# Reading a minibinder interface on asL2

The target is the xenovulene A biosynthesis cluster protein asL2 from Sordariomycetes, possibly a single domain of it.

Target sequence: MAAPSLESNWLVQIPNQSGSHVAQARKDSFAEHMSYNKTHIEAGRMVLAGPLVEALPQDGQPPVITGSIMVWKATAGEREMLDKWLSDNPFATSGVWDLTKMECTPFLCGVRKGL

The starting design is a 67-residue minibinder: GKKKQTIPVFIQDDGQLEFFLAMLKDIGVSEDELKKVKKKYKELKKKDKDKNDDEYYVIEAVFYKEN

Predicted structure:
């Protein structure tokens, strides 16, 4: 039996821009954002995605969304492609994300349990 | 005029269903189309008794956007 190896990943956290425009830009680009992400999800490149929130929601309260968090598979030489794919995302091109504040952290996935 | 769009959503369980129904409602997807998404999820879940925990359904919501 081959020894297991941990899968290499990028943890990507992208805050939203500041400003009153962000909520409407997010609504306006949401459909395009989901269609764009579908391509990467189905290709197996984006393996976790969801909104960052100001606080975890309590009963009956909608969350305040402050950005996005994603996990992308990493292979050698792909960081530059990841940067391109993130900058092409409709949330980047529509002014939702602040890419100047993006954090991209390499990690090895030790445990991954389904929801 | 109105322009038809489809929005893919990725649903593994009931909690994700409710999250995406809320998001779709917020952007203006009609109650009729939200009901169709919910119905499709229930049909898929009922037929797929062997689904493992890592699998998800891709469901296309229909949205009519004003130009």

The binder's first strand lays I7, P8 and F10 along a helical stretch of the target, from F30 to I41. From its first helix, F19 meets target P51, F20 meets M34, and M23 and I27 meet F30. Polar contacts join binder Q5, D26 and K65 to target E32, K27 and the backbone of D28, respectively.

However plausible they look, all structures and binding effects here are computed, not measured. Each step mutates the running best, and mutations always name binder residues.

## 1. F10E

It would seem that F10E leaves predicted affinity far lower. F10, on the first strand, rests against target M34, K38 and I41, whereas the variant has no reliable placement. A charged glutamate is probably a poor substitute for a ring covering nonpolar surface. The starting design stays.

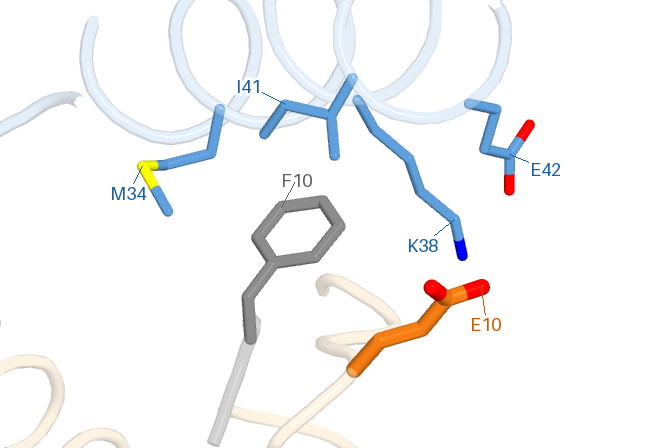
F10E beside target M34, K38, I41 and E42, with the old side chain gray, the new one orange and target residues blue. Dashes in these pictures mark polar contacts in a single prediction; the text follows the consensus of the predictions, so the two can differ.

## 2. V9N/D26N

The V9N/D26N variant should bind less tightly than the running best, by prediction. Strand residue V9 only grazes target M34, while helix residue D26 forms a salt bridge with target K27. The variant's position is uncertain. Asparagine removes a charge at 26 and may weaken the strand at 9, so either could be responsible. Neither is kept.

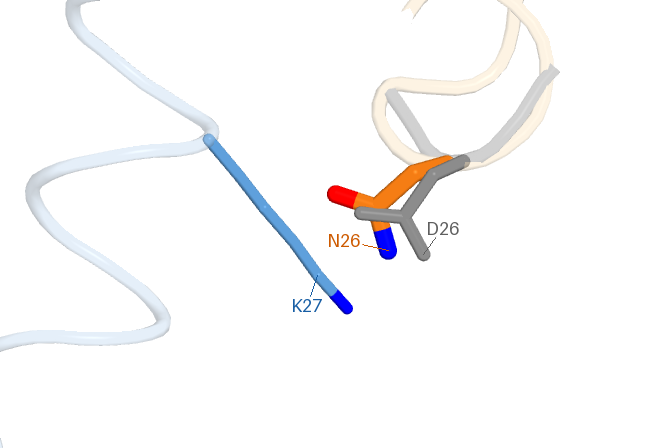
D26N beside target K27.

## 3. D13V/M23Q

With D13V/M23Q, the binder's modelled hold tightens. Loop residue D13 scarcely reaches target L115, but valine settles against it, a natural nonpolar pairing. In the helix, Q23 gives up methionine's contact with target I65, keeps F30 and hydrogen-bonds to R26. Either change could help, and both carry forward.

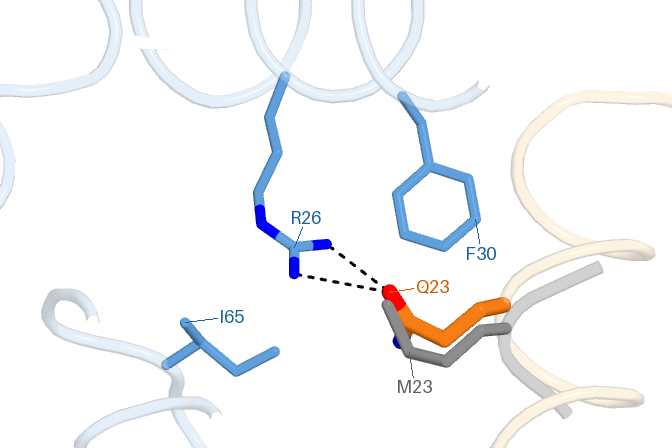
M23Q among target R26, F30 and I65.

## 4. P8V/F10K

Against the target, P8V/F10K is predicted to perform far worse than the running best. On the first strand, P8 lies against target M34, S35 and K38, with F10 alongside. The variant finds no dependable pose. A charge at 10 again accompanies a large loss, though removing proline may contribute. Both are dropped.

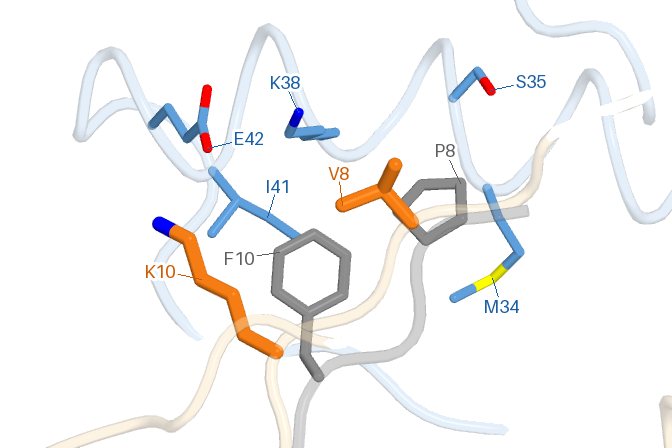
P8V/F10K laid onto the earlier design's pose, with target M34, S35, K38, I41 and E42.

## 5. Q16H/F20N

Q16H/F20N appears to leave computed affinity far lower. In the helix, H16 meets target L115 more fully than glutamine does, and binder Q12 gains target G114. However, the small, polar N20 loses phenylalanine's contact with target M34. That loss plausibly outweighs the gains, although it is not isolated. The pair is discarded.

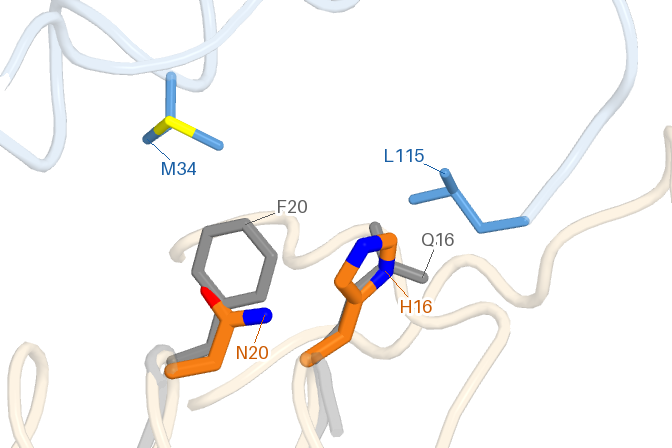
Q16H/F20N with target M34 and L115.

## 6. I7V

The I7V variant is expected to bind more tightly than the running best. Valine is one carbon smaller yet still touches target F30, A31 and M34 from the strand. Elsewhere, binder F19 gains target I65 and binder F63 gains target A31, suggesting that less bulk lets the surfaces settle together. I7V is kept.

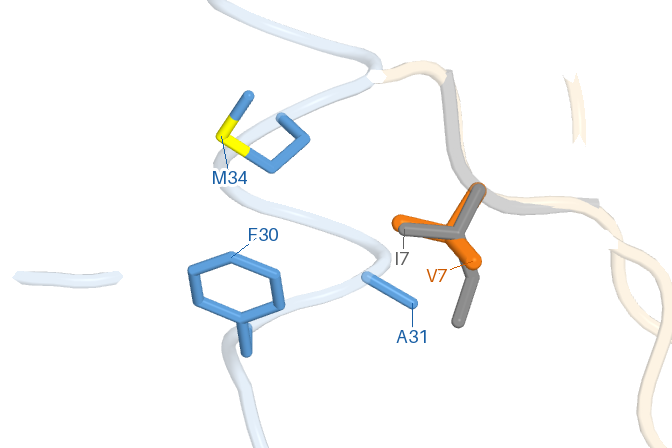
I7V against target F30, A31 and M34.

## 7. D26E

With D26E, the predicted hold is about unchanged. The longer glutamate still leans on target K27 from the helix but loses the salt bridge. That bridge therefore seems to contribute little here. D26 stays.

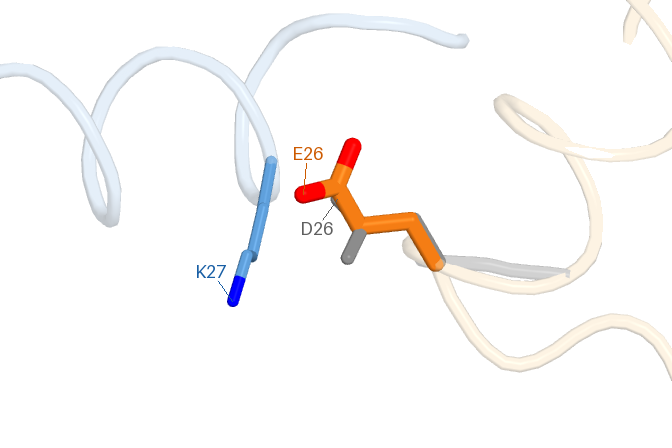
D26E next to target K27.

## 8. F20Y

In the model, F20Y performs about on par with the running best. Both rings reach from the helix to target F30 and M34. Tyrosine preserves the aromatic surface, and its hydroxyl brings no evident benefit. The running best is unchanged.

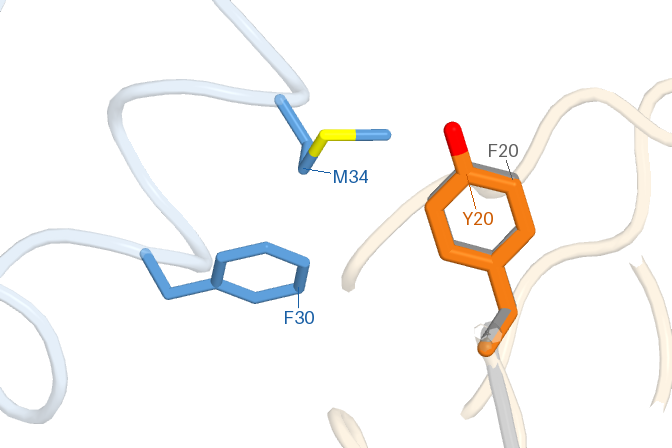
F20Y against target F30 and M34.

## 9. I27M/F63R

It would seem that I27M/F63R leaves modelled affinity far lower. Helix residue 27 keeps target F30 but loses K27, and on the second strand arginine loses phenylalanine's contact with target A31. Binder K65 lets go of target D28 and E32, and binder E60 of target K38. New contacts from binder Q16 and D54 to target L115 and G114 hint at a shifted binder. Neither mutation is kept.

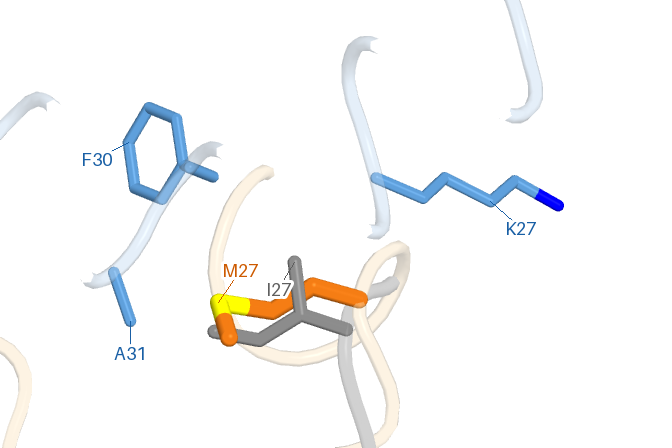
I27M with target K27, F30 and A31.

## 10. Q23K/V58T

Q23K/V58T should, by prediction, bind far less tightly than the running best. Q23 hydrogen-bonds to target R26 and touches F30, while V58, on the second strand, rests on target K38. The variant cannot be placed with confidence. Lysine may repel R26, and threonine makes a nonpolar contact more polar, but their effects cannot be separated. Both are dropped.

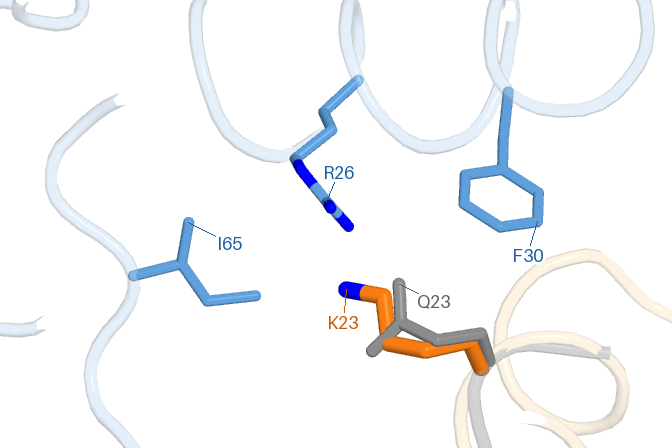
Q23K laid onto the earlier design's pose, with target R26, F30 and I65.

## 11. F20Y/F63Y

With F20Y/F63Y, the computed hold tightens. Y20 keeps target M34 but loses F30, and Y63 only brushes target A31. Binder K65 now lies against target D28, while the links from binder Q5 to target E32 and binder E60 to target K38 disappear. These contacts do not explain the gain. Since F20Y alone is neutral, F63Y or the combination is the likely source. Both carry forward.

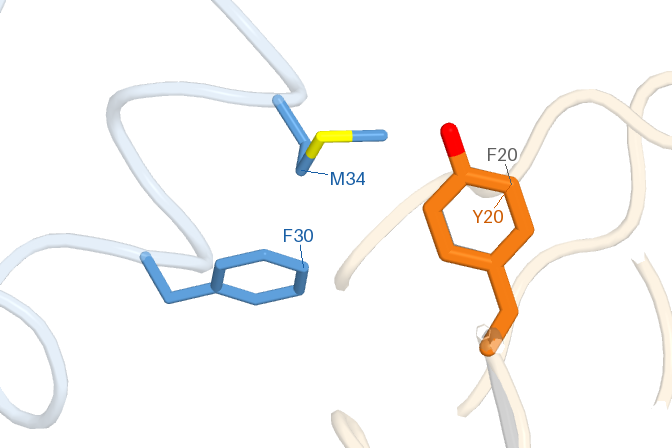
F20Y with target F30 and M34.

## 12. D26E/E60D

D26E/E60D is predicted to perform worse than the running best. E26 meets target K27 more fully than aspartate now does, position 60 on the second strand skims target K38 either way, and binder Q5 regains its hydrogen bond to target E32. The contacts offer no clear cause. D26E's earlier neutrality casts suspicion on E60D, although the background has changed. Neither is kept.

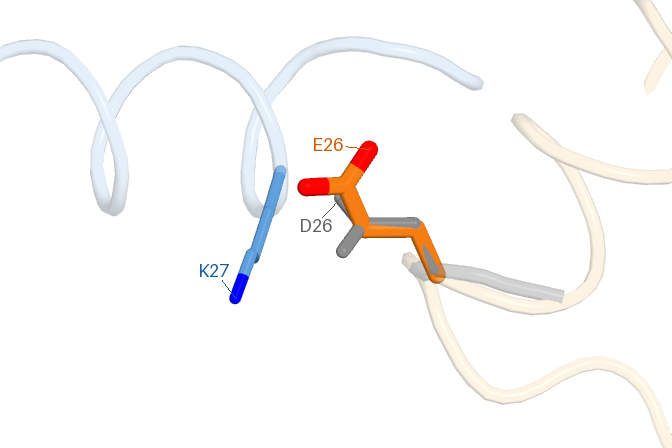
D26E alongside target K27.

## 13. D26E/V58Y

D26E/V58Y appears to leave predicted affinity lower. E26 again leans on target K27, and Y58 touches target K38 as valine does. Binder Q5 regains target E32, but binder K65 no longer nestles against target D28. The bulky tyrosine may nudge the binder, though it is not tested alone. The pair is discarded.

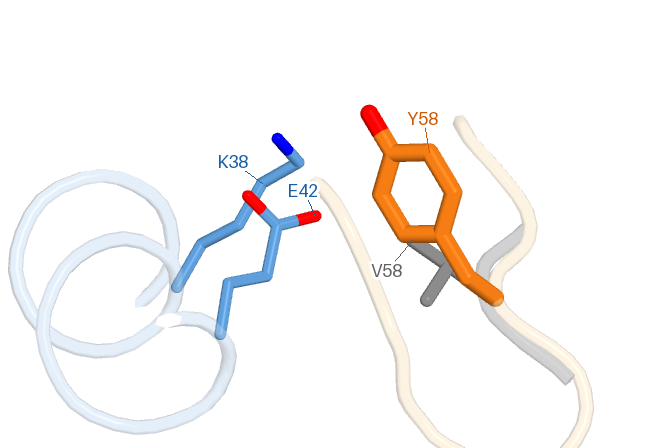
V58Y near target K38 and E42.

## 14. F10Y/K65D

The F10Y/K65D variant is expected to bind far less tightly than the running best. Y10 keeps target K38 and I41 and hydrogen-bonds to E42, but loses M34. On the second strand, D65 forfeits lysine's contacts with target D28 and E32, acidic residues that probably repel it. Binder E60 regains its salt bridge to target K38, while binder V58 loses that residue. Either mutation could be costly, and both are dropped.

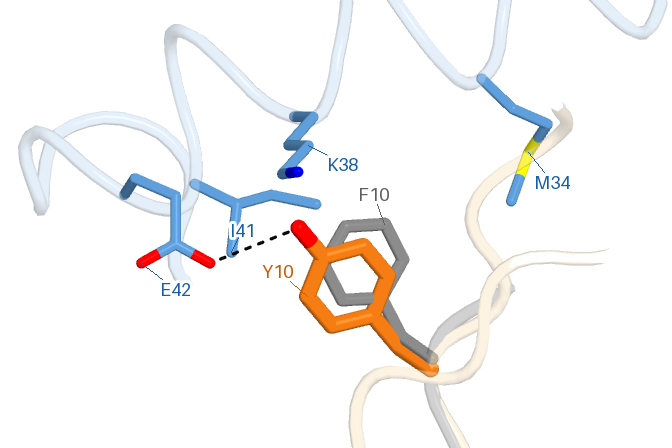
F10Y among target M34, K38, I41 and E42.

## 15. Q12L/F19E

With Q12L/F19E, the modelled hold loosens greatly. Loop residue 12 touches target L115 before and after, and binder Q16 joins it. In the helix, E19 loses phenylalanine's contact with target P51. Aromatic rings stack well on proline, so F19E is the likelier cause. Neither is kept.

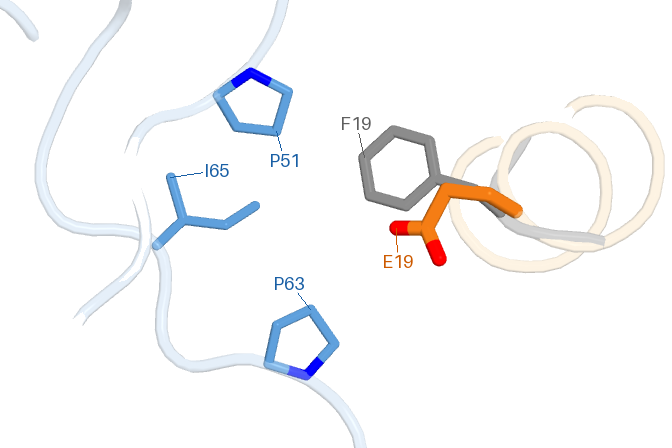
F19E near target P51, P63 and I65.

## 16. F10W/D53F

F10W/D53F is predicted to perform far worse than the running best. W10 keeps target K38 and I41 but loses M34, and loop residue F53 largely loses aspartate's contact with target G114. Binder V58 also leaves target K38, while binder Q5 gains a hydrogen bond to target E32 and binder Q12 and Q16 gain contacts with target L115. Tryptophan may be too large, though D53F could share the blame. Both are dropped.

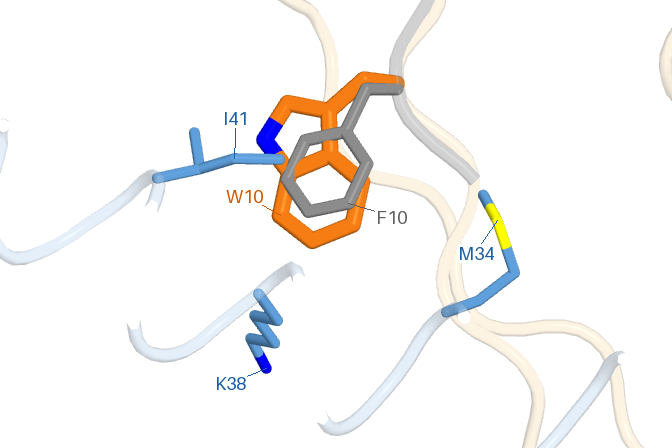
F10W against target M34, K38 and I41.

## The resulting design

The overall best comes from step 11 and carries I7V/D13V/F20Y/M23Q/F63Y. It has a confidently modelled interface and is predicted to bind far better than the start.

Its sequence is: GKKKQTVPVFIQVDGQLEFYLAQLKDIGVSEDELKKVKKKYKELKKKDKDKNDDEYYVIEAVYYKEN

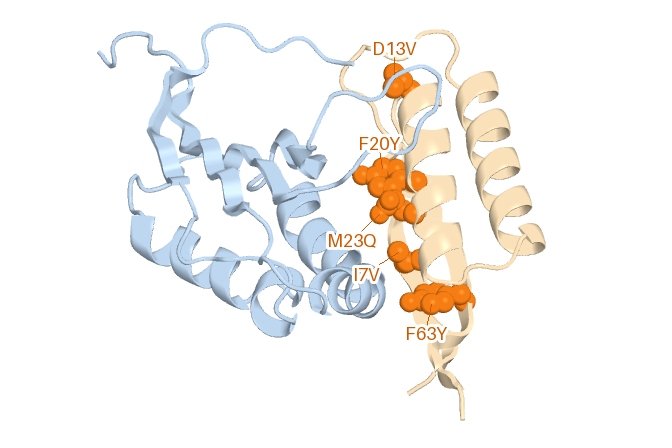
The whole final complex, with the target pale blue, the binder pale orange and side chains that differ from the start as orange spheres.

## What this target wants

The predictions favor nonpolar cover for target F30, A31, M34, I41 and the stem of K38. Binder V7, P8 and F10 supply much of it, supported by I27, Y56 and V58. Valine is preferred to isoleucine at 7, and every variant replacing F10 fares far worse, whether with a charge or a larger ring.

The binder's helix appears to want aromatic rings at 19 and 20, facing target P51 and M34. Around the edges, the favored design has binder V13 on target L115, Q23 bonded to target R26, K65 beside target D28 and E32, and tyrosine at 63.

The predictions argue against charges at binder positions 10, 19 and 63, asparagine at 20, lysine at 23, aspartate at 65 and replacing V58. Apart from F10E, these warnings come from paired mutations, so they remain inferences.